A nanobody against a RelE/StbE family toxin

The target is an addiction module toxin of the RelE/StbE family from Pseudomonadota, and the sequence used here may be just one domain of the protein. The site combines the start of the chain and its first strand with the neighbouring helices. The binder is a nanobody, numbered sequentially along its chain rather than by an antibody convention. Every structure and every effect on binding is computed, and none is measured.

The target sequence is: MAYSIQIKPSAQKDLLKLPPQNQTRLLDAIQTLSVNPRPSGIKKLQEHELYRLRVGDYRIIYAIQDQELLILVATIGHRKDVYRR

The starting nanobody is: QVQLVESGGGLVRPGGSLRLSCAASGSNFRVPRMGWYRQAPGKQRELVARIDSGGSTKYADSVKGRFTISRDNAKNAVYLQMNSLKPEDTAVYYCNAGVDSGLFVIYWGQGTQVTVSS

Predicted complex (target, then binder):
Amino acid sequence: MAYSIQIKPSAQKDLLKLPPQNQTRLLDAIQTLSVNPRPSGIKKLQEHELYRLRVGDYRIIYAIQDQELLILVATIGHRKDVYRR
Amino acid sequence: QVQLVESGGGLVRPGGSLRLSCAASGSNFRVPRMGWYRQAPGKQRELVARIDSGGSTKYADSVKGRFTISRDNAKNAVYLQMNSLKPEDTAVYYCNAGVDSGLFVIYWGQGTQVTVSS
């Protein structure tokens, strides 16, 4: 089964601020979640049903809604910026 | 809502060619990314090729040199020219698009069957 993906407006805004090469890499990684929502190397965050995917120096925080076949990307950011919030 | 409509699948002999087409229908949106995935029976869906609105492409290693992805930005359409087809290319091919209408959403088409057989 393939999942739908939605990227929250705040995460999309942050993605668009990045250099184009990084935007491409992050979008490629996000798209693979459609066919593999729990790839090796992800970390389940203790709060809620959130997961973290690492892409180089960037982090993608997302939720998986298995019943809806939906992935919601909540945060995209550099590891330094994500932890300072 | 955006709908993706695929066409061009069918039965073809090994060494033959097919051209797949897919268009994103609707209004008031942009389509930064379009692509093709495929799924053979019993296997996971895999990327075949994707193309960004600026023309940047990525291909699966198994299809490089044989398949060509292209897009028509005015029509929000994506095409997959498949040459030198092999039996291992047999699969359902799915159109995929990243669409921005204020909310970025990745949509899937319903799929079109490609069968490569003697």

In the starting model, the nanobody's CDR3 runs alongside the target strand, with the backbones of F104 and I106 hydrogen bonded to those of target I7 and I5. Between them, binder V105 rests on target Q6. On the helical side, binder R33 and R50 form salt bridges with target D28, while binder R33 and N96 hydrogen bond to target Q31. The framework residues Y37, R45 and W108 cover target V35, and the last two also reach target A2. Each substitution is made in the nanobody and judged against the best design so far, which at first is the starting sequence.

We begin in CDR3 with F104W, which is predicted to weaken binding. The phenylalanine sits against target I7, Q12 and L27, and tryptophan keeps those partners along with the backbone hydrogen bond to I7. Elsewhere, binder W108 even picks up a hydrogen bond to target S34. The contacts do not explain the loss, although the larger ring may be a less comfortable fit.

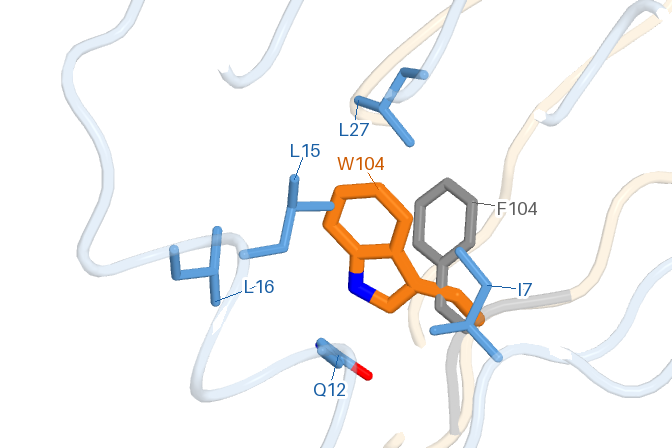
F104W beside target I7, Q12, L15, L16 and L27, with the old side chain in gray, the new one in orange and the target's residues in blue. In every panel, a dashed line is a polar contact in that particular model; a bond that most other predictions lack is treated as absent in the text.

Next door, L103K leaves predicted binding essentially unchanged. Leucine lies against target P9, and lysine does the same. The hydrocarbon stem of lysine can plausibly stand in for leucine while its charge stays in water. With no advantage to the change, the leucine stays.

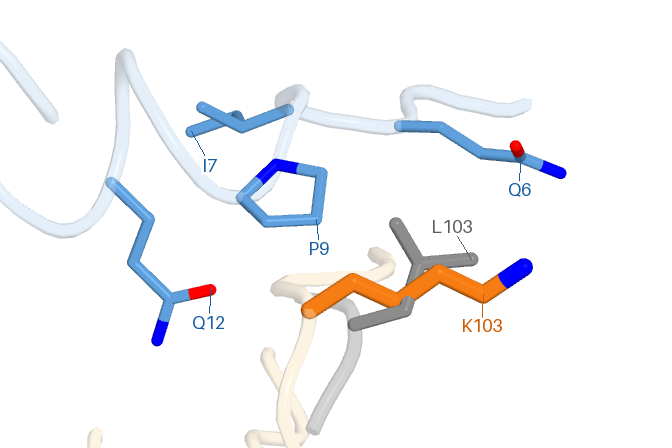
L103K with target Q6, I7, P9 and Q12.

In CDR2, K58H gives a predicted loss. The lysine only grazes target D28, and histidine makes no lasting contact with the target. The framework contacts shift too: binder Y37 leaves target V35, and binder W108 trades its hydrogen bond to the backbone of target Y3 for one to S34. A positive charge near D28 may matter more than such a light touch suggests.

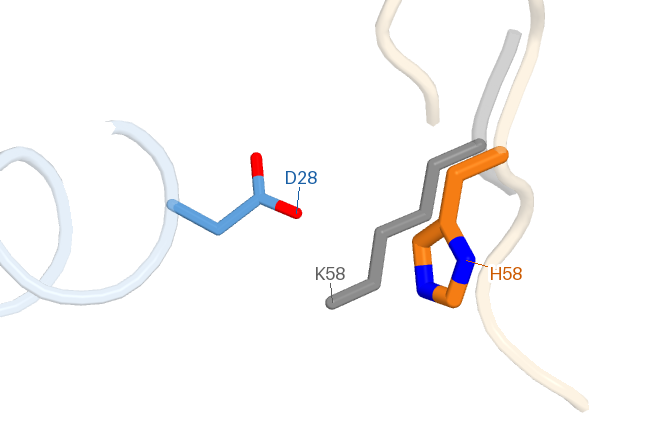
K58H and target D28.

With R33L, in CDR1, predicted binding is sharply reduced. The arginine lies across target L27 and D28, forms a salt bridge with D28 and hydrogen bonds to Q31. Leucine could offer a greasy surface but neither polar interaction, and the variant cannot be placed on the target with confidence.

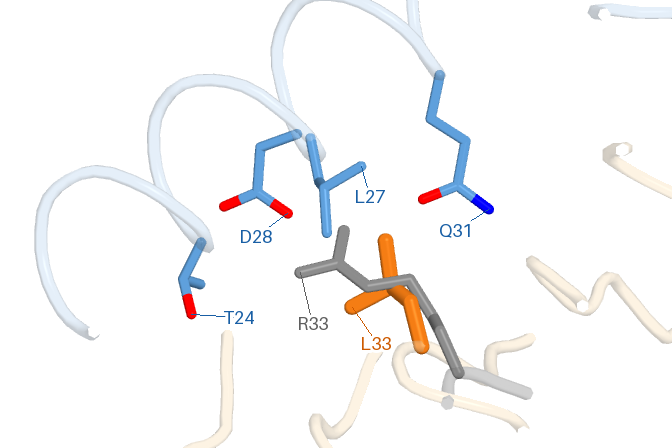
R33L with target T24, L27, D28 and Q31.

Back in CDR2, K58G is far inferior by the score. Where lysine brushed target D28, glycine has no side chain, and the modelled complex becomes unreliable. Both replacements give up a full positive charge near that aspartate. Glycine may also loosen the nanobody's own strand, which could account for the larger loss.

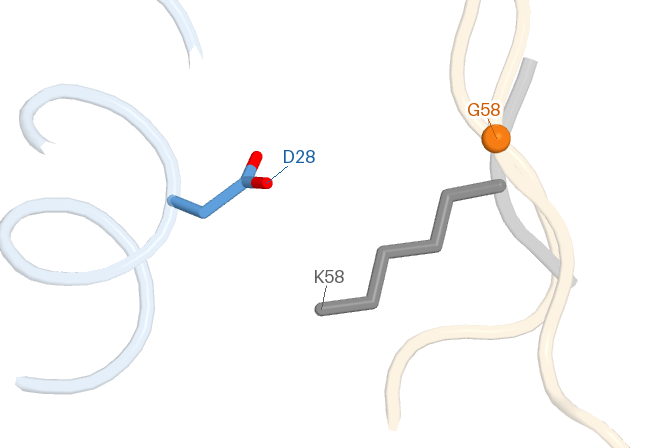
K58G shown with target D28.

R33V brings a large predicted loss. Valine is short, branched and uncharged, so it cannot reproduce the arginine's links to target D28 and Q31. As with leucine, no dependable binding arrangement emerges, suggesting that a hydrophobic side chain is not enough here.

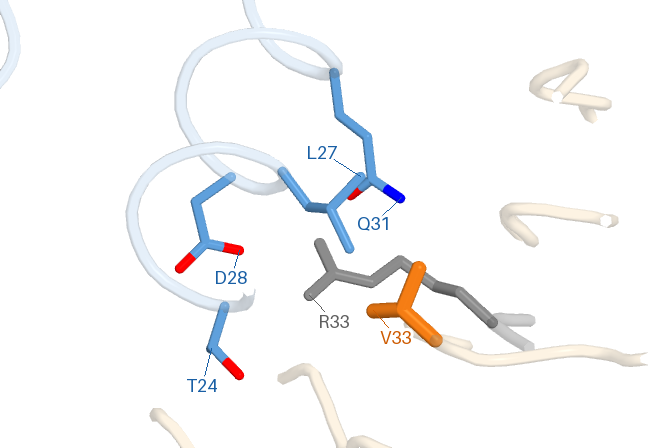
R33V near target T24, L27, D28 and Q31.

The CDR3 substitution I106K is predicted to weaken binding greatly. Isoleucine pairs its backbone with target I5 and lays its side chain against I5 and Q31. With lysine, the nanobody's position on the target is uncertain. One likely difficulty is that a long, charged side chain must fit beside the paired strands with no acidic partner to compensate it.

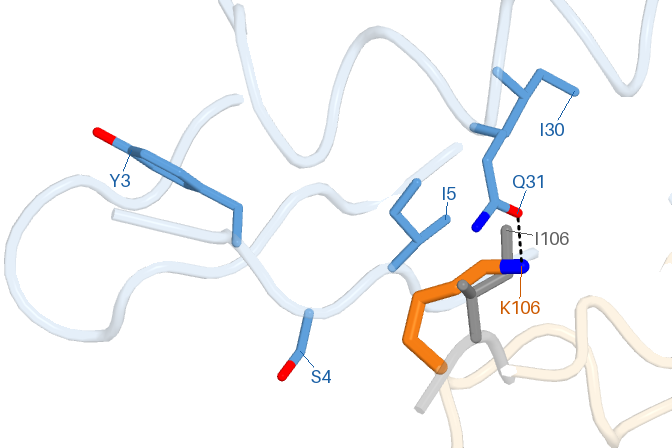
I106K with target Y3, S4, I5, I30 and Q31.

For R50D, in CDR2, the result is a large predicted loss. The arginine forms a salt bridge with target D28, and aspartate puts a like charge in its place. Attraction presumably turns into repulsion, though the resulting model is too uncertain to show new contacts.

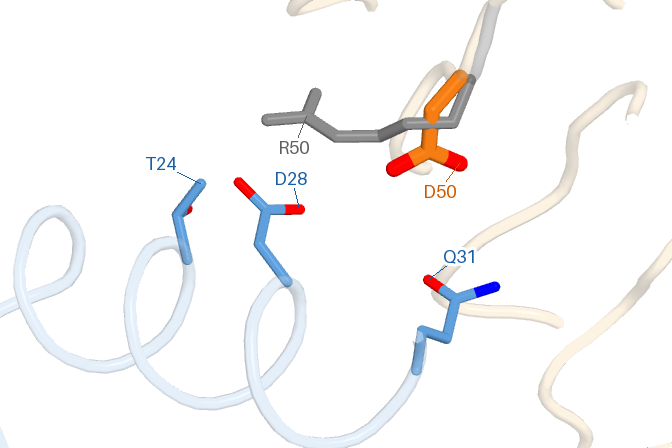
R50D laid onto the earlier design's pose, with target T24, D28 and Q31.

At the same position, R50T also leaves predicted binding much reduced. Threonine is small and neutral, so it would neither repel target D28 nor form a salt bridge with it, and again there is no trustworthy pose. Together, the two variants suggest that losing the arginine is damaging even without a charge reversal.

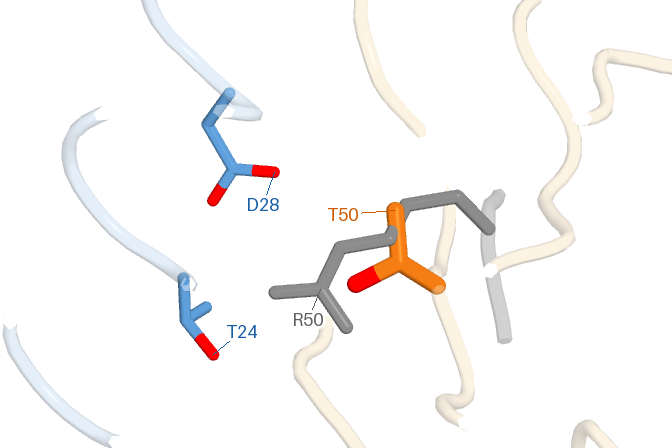
R50T beside target T24 and D28.

F104H is inferior by the score. Histidine preserves the backbone hydrogen bond to target I7, still rests on I7 and Q12, and adds a hydrogen bond to Q12. However, it no longer packs against target L27 as phenylalanine did. The new polar contact apparently fails to make up for a smaller, less hydrophobic ring between the strand and the helix.

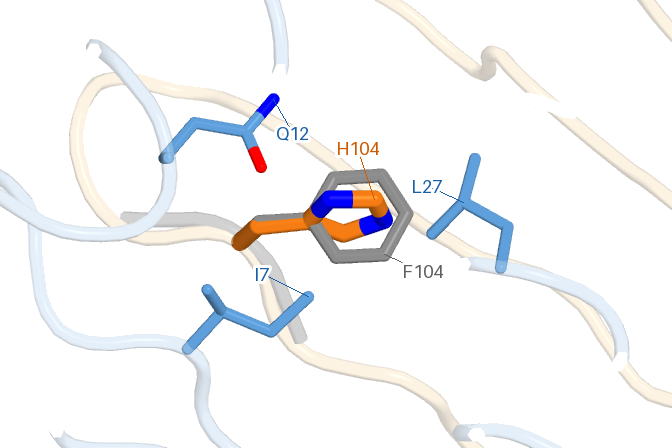
F104H with target I7, Q12 and L27.

G102S, in CDR3, is predicted to weaken binding severely. The glycine makes only glancing contact with target P9, yet the serine variant has no reliable placement. So slight a contact does not explain the result. Glycine can adopt backbone angles that other residues find costly, and the loop may need that freedom to turn toward the target strand.

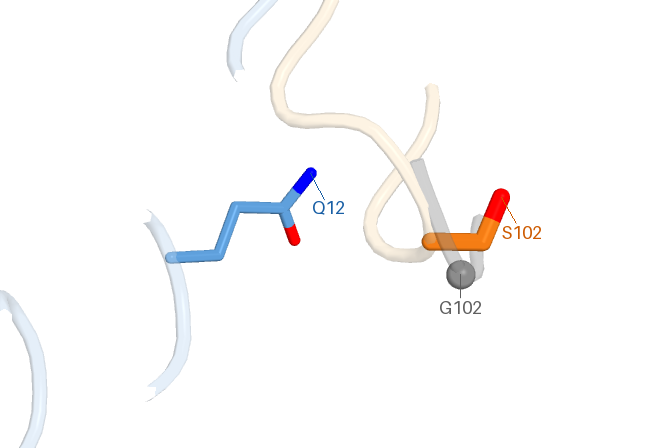
G102S and target Q12.

With F104I we see a large predicted loss. Isoleucine is hydrophobic, but it branches close to the backbone and lacks the flat ring that phenylalanine sets against target I7, Q12 and L27. The model no longer settles on a convincing complex. Since tryptophan and histidine both keep the pose, a ring seems important, with phenylalanine the best match in size and polarity among those tried.

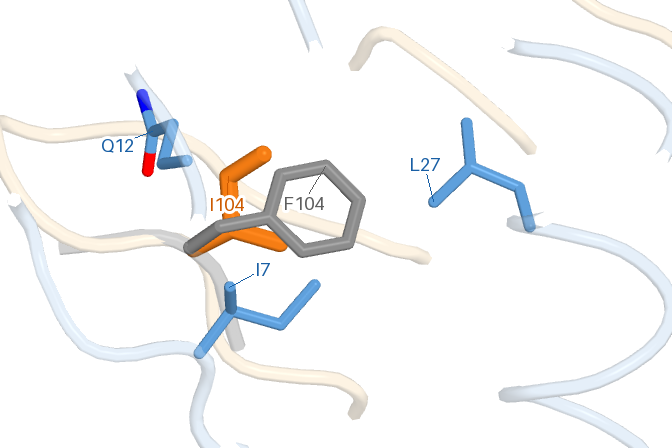
F104I near target I7, Q12 and L27.

After L103A, predicted binding is about the same. Alanine gives up the leucine's contact with target P9 and only skims I7. Taken with the lysine variant, this suggests that the side chain here contributes little, despite being at the interface. The leucine is again retained.

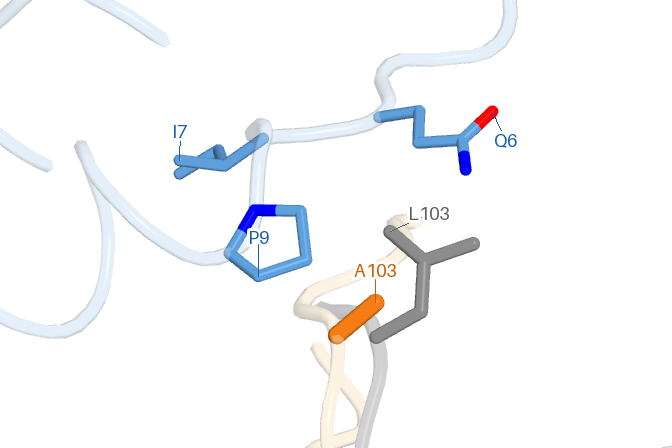
L103A with target Q6, I7 and P9.

R33N is far inferior by the score. Asparagine can form hydrogen bonds, but it has neither the reach nor the charge with which arginine engages target L27, D28 and Q31. Its complex is as uncertain as those with leucine and valine. The position appears to need length and positive charge together.

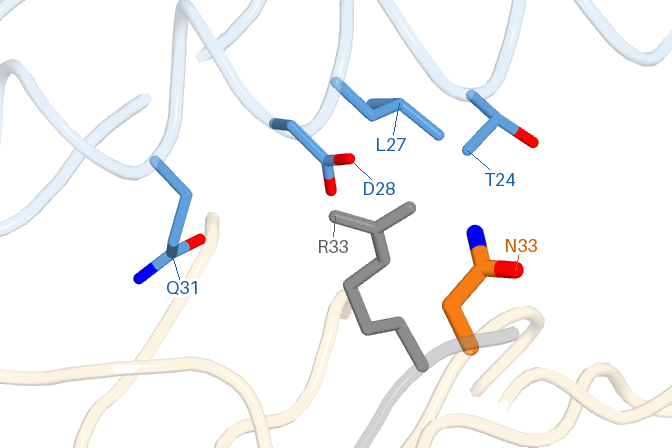
R33N beside target T24, L27, D28 and Q31.

G102Y produces a large predicted loss. A bulky ring replaces the glycine that brushed target P9, and no credible pose is found. Because the much smaller serine fares similarly, a need for glycine in the loop is a more economical explanation than the bulk of tyrosine.

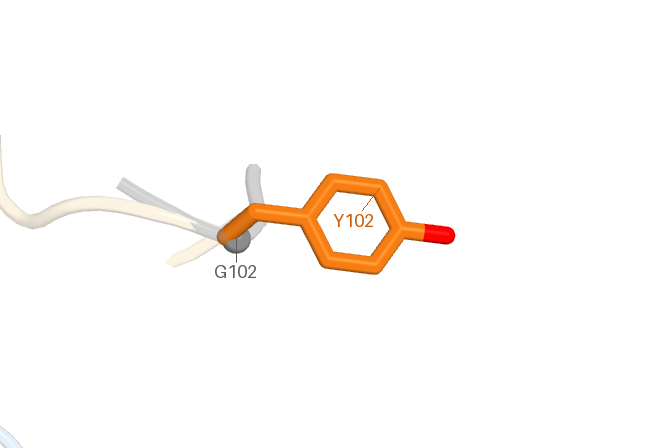
G102Y, with no target residue close enough to be drawn.

Earlier in CDR3, G98I is predicted to strengthen binding. This glycine has no steady contact with the target, whereas isoleucine packs against target L27 and Q31. The new side chain probably fills unused space over the helix, covering the leucine and the hydrocarbon part of the glutamine. The variant becomes the best design so far, and I98 is carried forward.

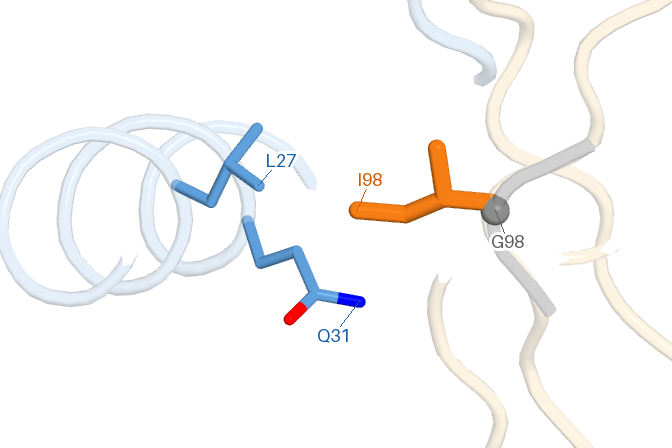
G98I with target L27 and Q31.

On that background, I106G gives a further predicted gain. In the design with I98, binder I106 packs on target I5 and Q31 and makes backbone hydrogen bonds to S4 and I5. Glycine keeps only the backbone pairing with I5, and binder I98 also loses its contact with target L27. The contacts alone therefore do not explain the gain.

One possibility is that removing the side chain relieves crowding near target Q31, which both isoleucines were touching. A tight space would also fit the earlier loss with lysine. Glycine at 106 is tested only alongside I98, so we cannot say whether it would help alone. The best design so far now carries both substitutions.

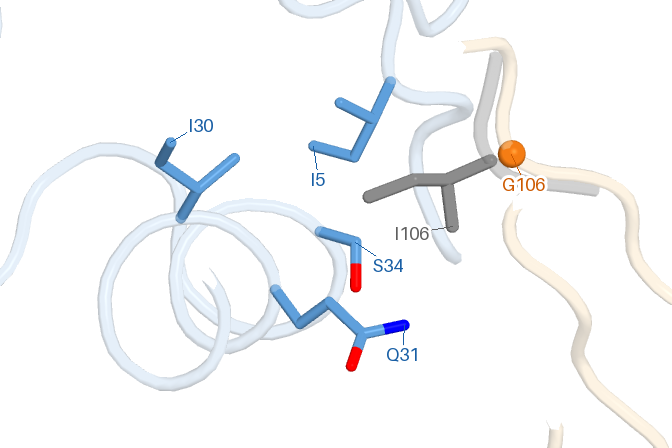
I106G with target I5, I30, Q31 and S34.

Against this design, I98L leaves predicted binding practically unchanged. Isoleucine now rests on target Q31, while leucine rests on L27 instead. The two side chains have the same size but branch differently, and covering either part of the helix seems to serve about equally well. The isoleucine is kept.

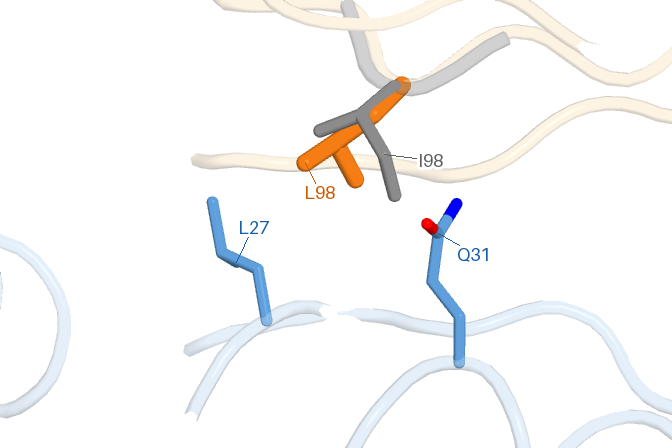
I98L beside target L27 and Q31.

N96R, at the base of CDR3, is predicted to weaken binding substantially. Asparagine hydrogen bonds to target Q31, whereas the longer arginine bonds to S34 instead. The exchange is evidently not an even one in the model. The compact amide may suit Q31 better, and arginine may bring excess bulk and an unpaired charge into the interface.

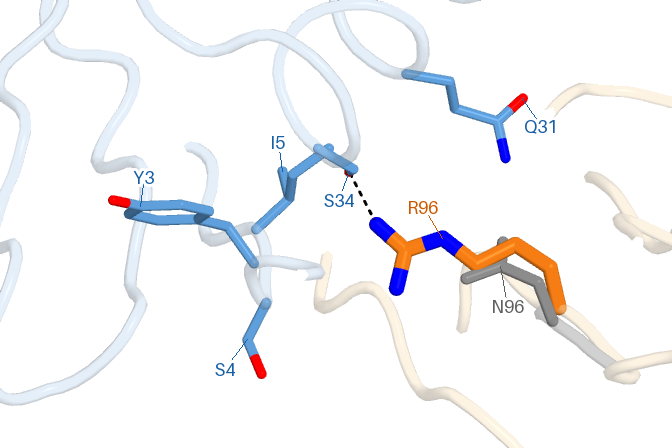
N96R with target Y3, S4, I5, Q31 and S34.

The best design overall is thus the starting nanobody with G98I and I106G. Its predicted binding is greatly improved over the start, and its interface is modelled with confidence. It retains the strand pairing, the salt bridges to target D28 and the framework's cover over target A2 and V35. In this model, binder R33 also hydrogen bonds to the backbone of target T24, and both binder D100 and the backbone of F104 hydrogen bond to target Q12.

Its sequence is: QVQLVESGGGLVRPGGSLRLSCAASGSNFRVPRMGWYRQAPGKQRELVARIDSGGSTKYADSVKGRFTISRDNAKNAVYLQMNSLKPEDTAVYYCNAIVDSGLFVGYWGQGTQVTVSS

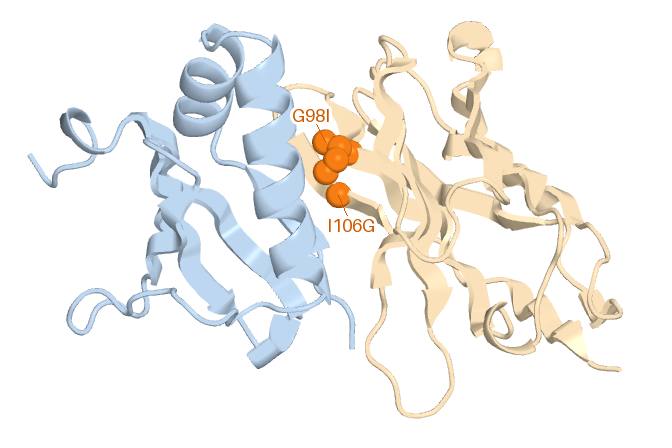
The whole final complex, with the target in pale blue, the binder in pale orange and the side chains that differ from the start as orange spheres.

So what does this target want from a binder? The predictions favor a CDR3 that pairs its backbone with target I5 and I7, with phenylalanine at binder position 104 set against target I7, Q12 and L27. They favor positive charge around target D28, supplied by arginines at binder positions 33 and 50 and supported by lysine at 58. At target Q31, they prefer a compact hydrogen bonding partner, the asparagine at 96, with isoleucine or leucine at 98 covering the helix nearby. Glycine is favored at 102 and, with isoleucine at 98, at 106 as well, while position 103 tolerates quite different side chains. The framework contacts with target A2 and V35 are present in the final model, but no substitution tests them directly.

The changes to avoid, by these predictions, are removing or reversing the positive charges near target D28, placing long charged side chains at binder positions 96 or 106, adding a side chain at 102, and exchanging the phenylalanine at 104 for a larger, more polar or non-aromatic residue.